A nanobody against a Rhodobacterales carboxyltransferase domain

The nanobody in this study covered a surface made mostly of loops, with a few strand residues among them, where aromatic and aliphatic side chains lay beside polar groups and exposed backbone. The target was a carboxyltransferase domain-containing protein from Rhodobacterales, possibly a single domain of it. All structures and binding outcomes here were computed, and none was tested by experiment.

Target sequence: MQKNERYMTDNFPKMSFVGLDGILVQFSQEICENGNSAALAFRQEIEKKNHPYIIESSNSLTAAYFRIDIKIAAADSILNFFDDVLKEKNWYTSQLPSNRKLFTIPCVFGTDLAPQFEKVIKLAKLSRAQAISEFTRTKTRVMTIGFSPGQPYAGLLSEKWDVPRLAEVSKNVPKSALVCAIRQLIIFSNSTPTGWHHIGQTAFECFNSNRQQPILLNPGDEITFLEINPSELAQIKSNNSDGLGGVKISEIRT

Starting nanobody: DVQLVESGGGLVQAGGSLGLSCAASGTIFIVAILGWYRQAPGKQREMVATSRPDGRINYADSAKGRFTISRDNAKNTVYLQMNSLKPEDTAVYYCNYRDPDAGIFYRDYWGQGTQVTVSS

Predicted structure:
């Protein structure tokens, strides 16, 4: 963290420079629903104002990030603009933005393809049918994209999914695996070691350079699943050059 | 919980070499993203090198070809071998640990830093 950070205290929202040309607006220290919704809504409002000096924006957890064209805009002018928008309303009571998408992802639950599913549902005290019903009917919000290109961290799940990480790390969980731990879901963009439980397997590629948009998921989007069997997954994989993995993408109505 | 201790800093002549190490406790290194960062007086902290659990390594342009990051997951230790050192490499060097397996509750962990001084 750099000395041009405005506050080193608990006062939120907090605005600071990041690197040469980034502005971060953080709405809470701890992850909470109203901090996440504030960050998502604030980013949408800034985008709606369509200021020419803002090159790009994104969300992560309880923060909004903006990259600024520093060749055009003076630093004080930029900070005053963000400060003025922050003062327009109480962002912590905001509704979620209307421009979010729902990803319905075909997924095999359990089997040899996802060997830790049965253990996890036992810990959650659910039958197989109950657990699959939850994953196929619950929409889980992408809270951040990170650590690998396009990789979503979605949550929080209900408390029954507050399962600890594996005591012994799995050394090579495959690309597109659905994993669960600590009330959260990840879909891996690359094979990786993990202590998270491999509960499902998809053909959805979080990153694929053959697509017009290599990364499809954004913070604020929602993920749900469609149960398929291993034969159906194999069929999807046989024609998956764009990495969509049979996903259906729809708009979320507010 | 997580503690990171850097060692290996010191004074070295330009063109010389220095090896840094960072021992960690309270961590599971095999899943971790490990990094070396540095901060020269009056400048912002900058990335020098990172090592990912899938084996990918990234270097800052200023470090490429001269510095090598490596890790020993069994010893919970990450290393930075610095060769062909220049006066502009003078900085406090920090070890960084990030745990993708902490999910959305992750934190950056930093060591106290070790001073590297390169004299001309």
């Amino acid at each position: 963290m750099q000395k041009n950070e405005r506050y080193m205290t608990d006062n939120f929202p907090k605005m600071s420079f990041v690197g040469l040309d980034g502005i971060l607006v953080q709405f809470s220290q701890e992850i909470c629903e109203n901090g996440n919704s504030a960050a998502l809504a604030f980013r949408q409002e800034i985008e709606k104002k369509n200021h020419p000096y803002i090159i790009e924006s994104s969300n992560s957890l309880t923060a909004a990030y903006f990259r600024i064209d520093i060749k055009i805009a003076a630093a004080d002018s930029i900070l005053n603009f963000f400060d003025d928008v922050l003062k327009e309303k109480n962002w912590y009571t905001s509704q979620l933005p209307s421009n979010r998408k729902l990803f319905t992802i075909p997924c095999v639950f359990g089997t040899d393809l996802a060997p830790q599913f049965e253990k996890v549902i036992k810990l959650a005290k659910l039958s197989r049918a109950q657990a699959i019903s939850e994953f196929t009917r619950t929409k889980t919000r992408v809270m951040t994209i990170g650590f690998s290109p396009g990789q979503p961290y979605a949550g929080l799940l209900s408390e029954k999914w507050d399962v600890p990480r594996l005591a012994e790390v799995s050394k090579n969980v495959p690309k597109s695996a659905l994993v669960c731990a600590i009330r959260q879901l990840i879909i891996f963009s690359n094979s990786t070691p993990t202590g998270w439980h491999h509960i499902g397997q998809t053909a959805f590629e979080c990153f694929n350079s053959n697509r017009q948009q290599p990364i499809l998921l954004n913070p604020g989007d929602e993920i749900t699943f469609l149960e398929i069997n291993p034969s159906e997954l194999a069929q999807i994989k046989s024609n998956n050059s764009d990495g969509l993995g049979g996903v259906k993408i729809s708009e979320i109505r507010t | 919980d997580v503690q990171l201790v850097e060692s290996g800093g010191g004074l070295v002549q330009a063109g010389g070499s220095l090896g840094l190490s960072c021992a960690a406790s309270g961590t599971i290194f095999i899943v971790a993203i490990l990094g070396w960062y540095r901060q020269a007086p009056g400048k912002q902290r900058e990335m020098v090198a990172t090592s990912r659990p899938d084996g990918r390594i990234n270097y800052a342009d200023s470090a490429k070809g001269r510095f090598t990051i490596s890790r020993d997951n069994a010893k919970n230790t990450v290393y930075l071998q610095m060769n062909s050192l220049k006066p502009e490499d003078t900085a406090v060097y920090y070890c960084n640990y990030r745990d993708p397996d902490a999910g959305i509750f992750y934190r950056d962990y930093w060591g106290q830093g070790t001073q590297v001084t390169v004299s001309s």

Residues are numbered sequentially along each chain, not by an antibody scheme. In the starting model, the binder's CDR1 lay against target V169, P193 and T194, and its CDR2 reached target F147 and S148. CDR3 ran from target F147 past the T194 to W196 loop to a largely hydrophobic patch of I31, L61, M143, L156 and Q184. Each variant was compared with the parent sequence, meaning the best design up to that point.

The CDR3 edit P100->D made predicted binding far weaker. The proline had packed against target F147 and formed a backbone hydrogen bond to target Y153, whereas the variant could not be docked with confidence. A carboxylate is costly to strip of water, and it probably suited this aromatic neighborhood poorly.

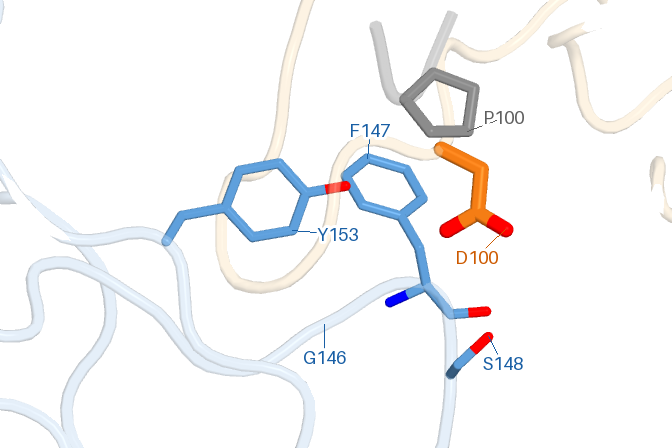
P100->D is overlaid on the parent's pose near target F147, S148 and Y153, with the old side chain gray, the new one orange and target residues blue. The close-ups each come from a single predicted structure, whose polar contacts are dashed; a bond that most other predictions lack is treated as absent in the text.

With P100->I + I104->P, both in CDR3, the design ranked far lower. No reliable pose emerged. Binder I104 had filled the patch around target I31, L61 and M143 and hydrogen-bonded to target Q184 through its backbone. Proline has less reach and no amide hydrogen, which may have mattered, but the edit at 100 could also have been responsible.

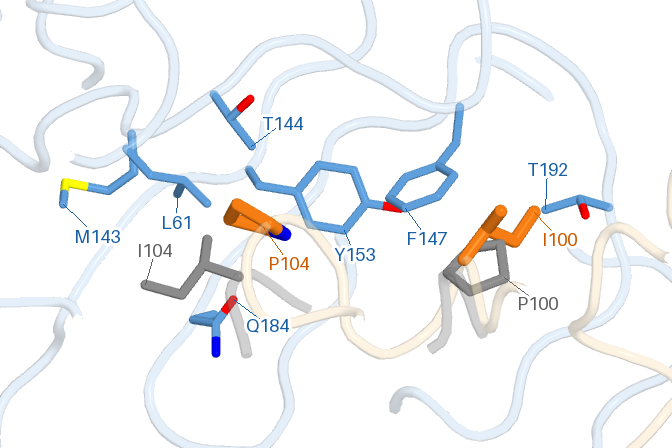
P100->I + I104->P is overlaid on the parent's pose, with target L61, M143, F147, Y153 and Q184.

Predicted affinity fell sharply with I30->L + Y106->I, in CDR1 and CDR3 respectively. Binder L30 still rested on target V169 and P193, and binder I106 still met target F147. These unchanged contacts did not explain the drop, and neither edit was tried alone.

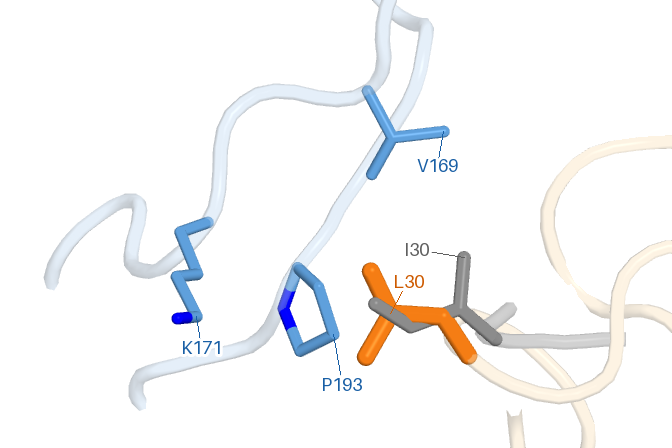
I30->L is shown beside target V169, K171 and P193.

The variant I28->N + R56->W ranked higher and became the parent sequence. In CDR1, residue 28 only grazed target V169 before and after. In CDR2, R56 had brushed target N190, and the tryptophan found no lasting partner. The differences lay nearby: binder D54 gained a hydrogen bond to target N190, binder V31 reached target P193, and binder R52 traded its hydrogen bond with target S148 for packing. Binder I30 lost touch with target V169. The benefit may have come from the loops settling differently, and it could not be assigned to either edit.

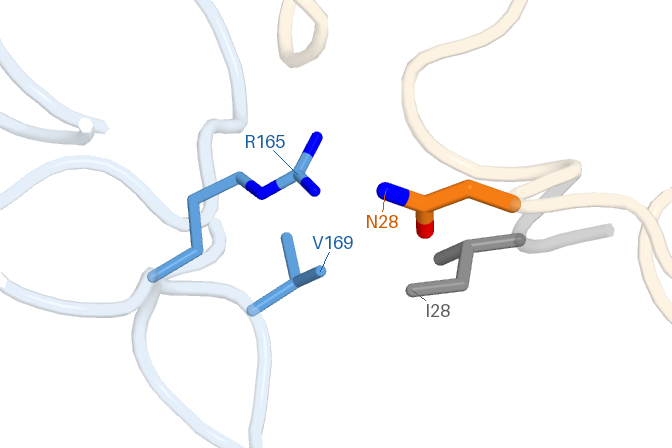
I28->N is shown with target R165 and V169.

R52->Y + F105->T was predicted to destabilize the complex. In CDR2, R52 had hydrogen-bonded to the backbone of target F147 and leaned on S148, but the tyrosine only skimmed F147. In CDR3, threonine gave up the packing that F105 had made on target I31, presumably because it was too short. The bond from binder D54 to target N190 also disappeared. Any of these losses could have contributed.

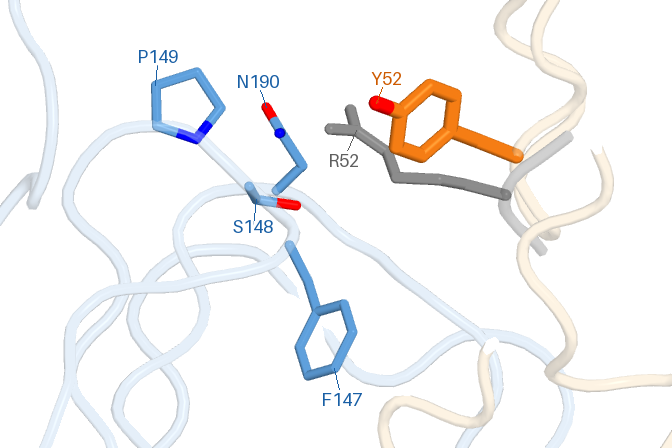
R52->Y is shown among target F147, S148, P149 and N190.

After the CDR3 edit D101->Y, the nanobody was predicted to bind far more weakly. The aspartate had hydrogen-bonded to target T194 and the backbone of G195, packed on T194 and W196, and used its own backbone to bond with target R165 and W196. Tyrosine left no dependable pose, suggesting that a bulky ring could not fit into this close polar network.

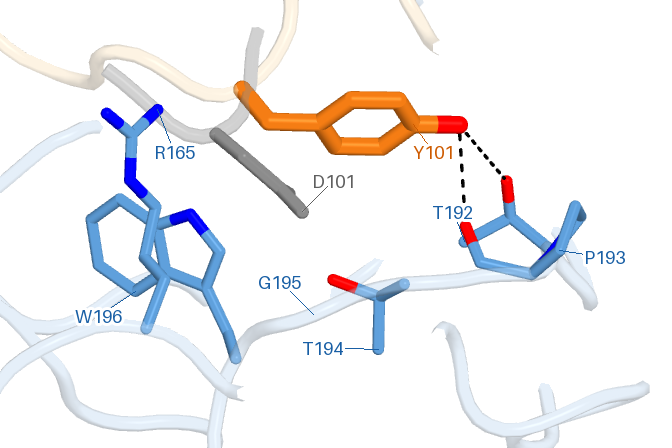
D101->Y is shown with target R165 and the loop from T192 to W196.

D101->S also ranked lower than the parent sequence, though by less. Serine kept both bonds made by the binder's backbone and added one to target R165. It lost the bonds to target T194 and G195 and the packing on T194 and W196, while binder V31 slipped off target P193. Together, the two substitutions suggested that a small residue preserved the loop's placement, but that aspartate's length and carboxylate were needed to complete the network.

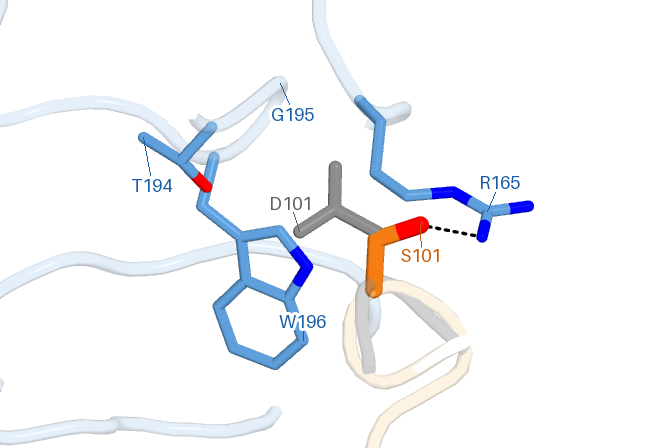
D101->S is shown with target R165, T194, G195 and W196.

Predicted binding was much weaker for D54->R + A102->Y. In CDR2, D54 had hydrogen-bonded to target N190, and in CDR3, A102 had sat just within reach of target R165, I182 and Q184. The variant's placement was too uncertain to yield contacts. Both edits added bulk and one reversed a charge, so crowding or the loss of a hydrogen-bond acceptor were plausible causes.

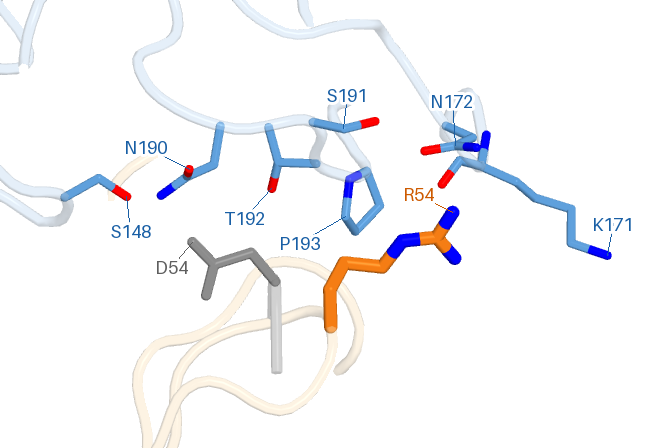
D54->R is overlaid on the parent's pose near target S148, N190, T192 and P193.

Predicted affinity rose with the CDR3 pair P100->R + F105->Y, and both edits were carried forward. In place of the proline's contacts with target F147 and Y153, arginine packed on target F188 and hydrogen-bonded to T192 and the backbone of P193. Its long chain can lie along a ring while its tip donates hydrogen bonds, which aspartate could not have done. Binder Y105 packed on target I31 as phenylalanine had, and binder V31 lost its contact with target P193. The new bonds pointed to R100 as the likelier contributor, although it was never tested alone.

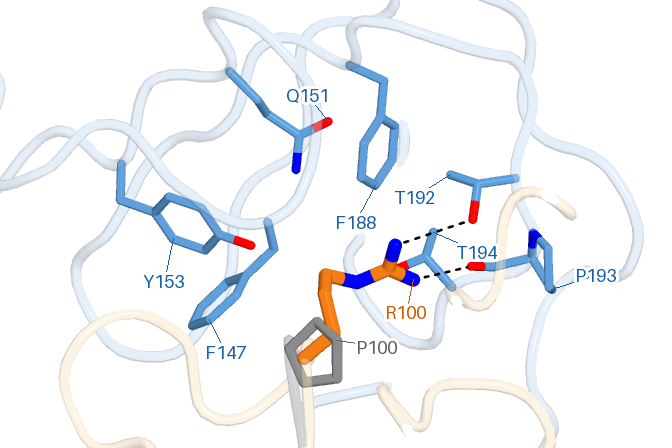
P100->R is shown among target F147, Y153, F188, T192 and P193.

The CDR2 edit R52->S was predicted to stabilize the complex, and it joined the parent sequence. Serine gave up packing on target S148 but kept the hydrogen bond to the backbone of target F147, which the earlier tyrosine variant had lacked. Binder W56 now packed on target P149, perhaps using room the arginine had vacated. The gain came despite lost contacts between binder V31 and target T194, and between framework residue Q44 and the backbone of target G19.

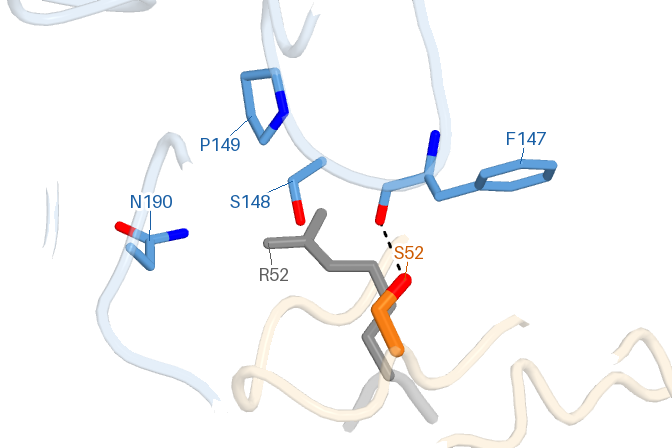
R52->S is shown with target F147, S148, P149 and N190.

P53->L, next door in CDR2, ranked far lower. Leucine packed on target P193, where proline had only lightly touched T192 and P193. However, binder S52 lost its bond to target F147, and binder D54 no longer packed on target N190 and T192. Proline's compact, rigid ring had probably held both neighbors in position.

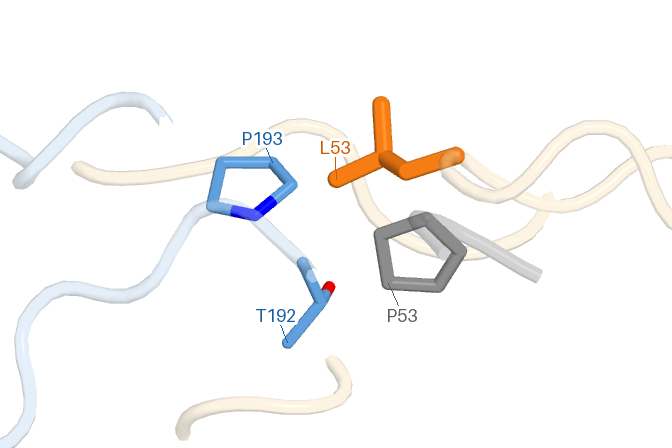
P53->L is shown beside target T192 and P193.

The variant I30->V + G103->R was predicted to bind much more weakly. In CDR1, I30 had packed on target V169 and P193, and in CDR3, G103 had passed close to target Y153, Q184 and W196. No trustworthy pose was found. Arginine may have overfilled the space at the glycine, though the shortening of residue 30 could not be ruled out.

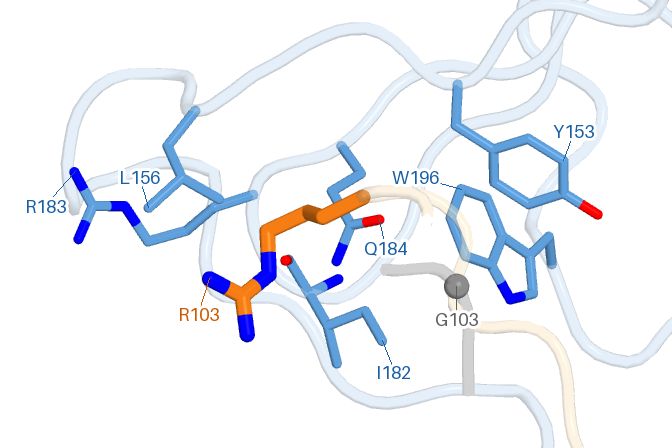
G103->R is overlaid on the parent's pose among target Y153, L156, Q184 and W196.

With D54->Y in CDR2, predicted affinity fell steeply. The aspartate had hydrogen-bonded to target S148 and N190 and packed on N190 and T192. Tyrosine packed on all three and bonded to target Q151, but both original hydrogen bonds vanished, as did the one from binder S52 to target F147. Broader packing apparently could not replace a short acceptor among these polar side chains.

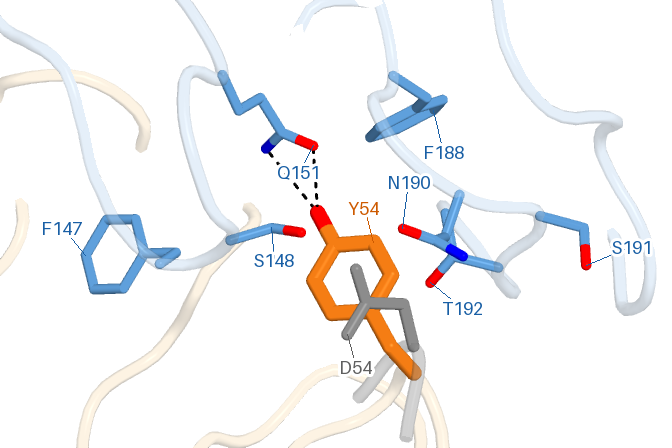
D54->Y is shown with target S148, Q151, N190 and T192.

P53->M + R100->D was predicted to destabilize the complex severely, and it gave no credible pose. The edits removed the CDR2 proline near target T192 and P193, along with the CDR3 arginine that by then packed on target F147 and F188 and bonded to T192 and P193. The result agreed with the earlier P53->L and P100->D variants, without separating the two effects.

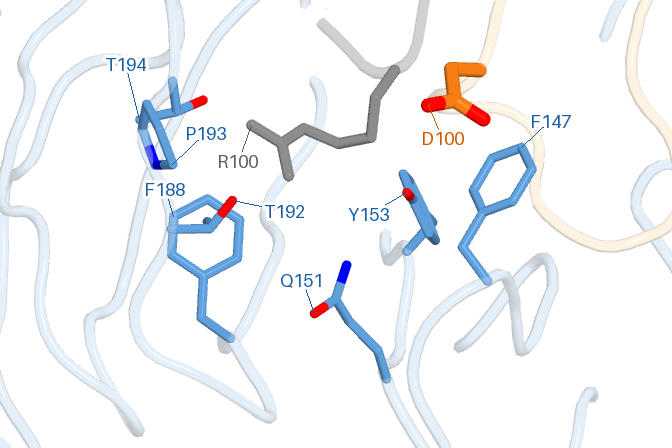
R100->D is shown among target F147, Y153, F188, T192 and P193.

The best design overall carried I28->N + R52->S + R56->W + P100->R + F105->Y. It ranked far higher than the start, and its interface, which included a salt bridge from binder D99 to target R165, was modelled with confidence.

Final nanobody: DVQLVESGGGLVQAGGSLGLSCAASGTNFIVAILGWYRQAPGKQREMVATSSPDGWINYADSAKGRFTISRDNAKNTVYLQMNSLKPEDTAVYYCNYRDRDAGIYYRDYWGQGTQVTVSS

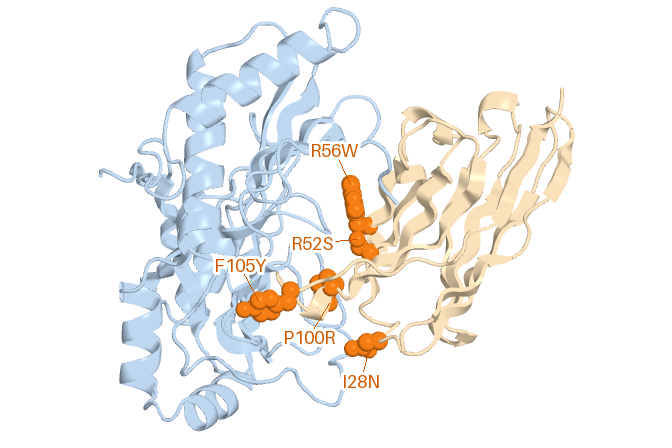
The final complex is shown with the target pale blue, the binder pale orange and the side chains that differ from the start as orange spheres.

For this target, the predictions favored a binder that surrounded F147 with packing groups and supplied well-fitted hydrogen bonds to the loop from N190 to W196. In the binder's CDR2, that meant a small hydrogen-bonding serine at 52, proline at 53 and aspartate at 54, with W56 lying on target P149. In CDR3, it meant a long donor such as arginine at 100 and aspartate at 101. With less certainty, since they changed only in pairs, the predictions also favored isoleucine at binder positions 30 and 104, aromatic rings at 105 and 106, and small residues at 102 and 103. They disfavored an acid at 100, a larger residue at 53, and bulky replacements for either aspartate at 54 or 101, even where a larger side chain added packing of its own.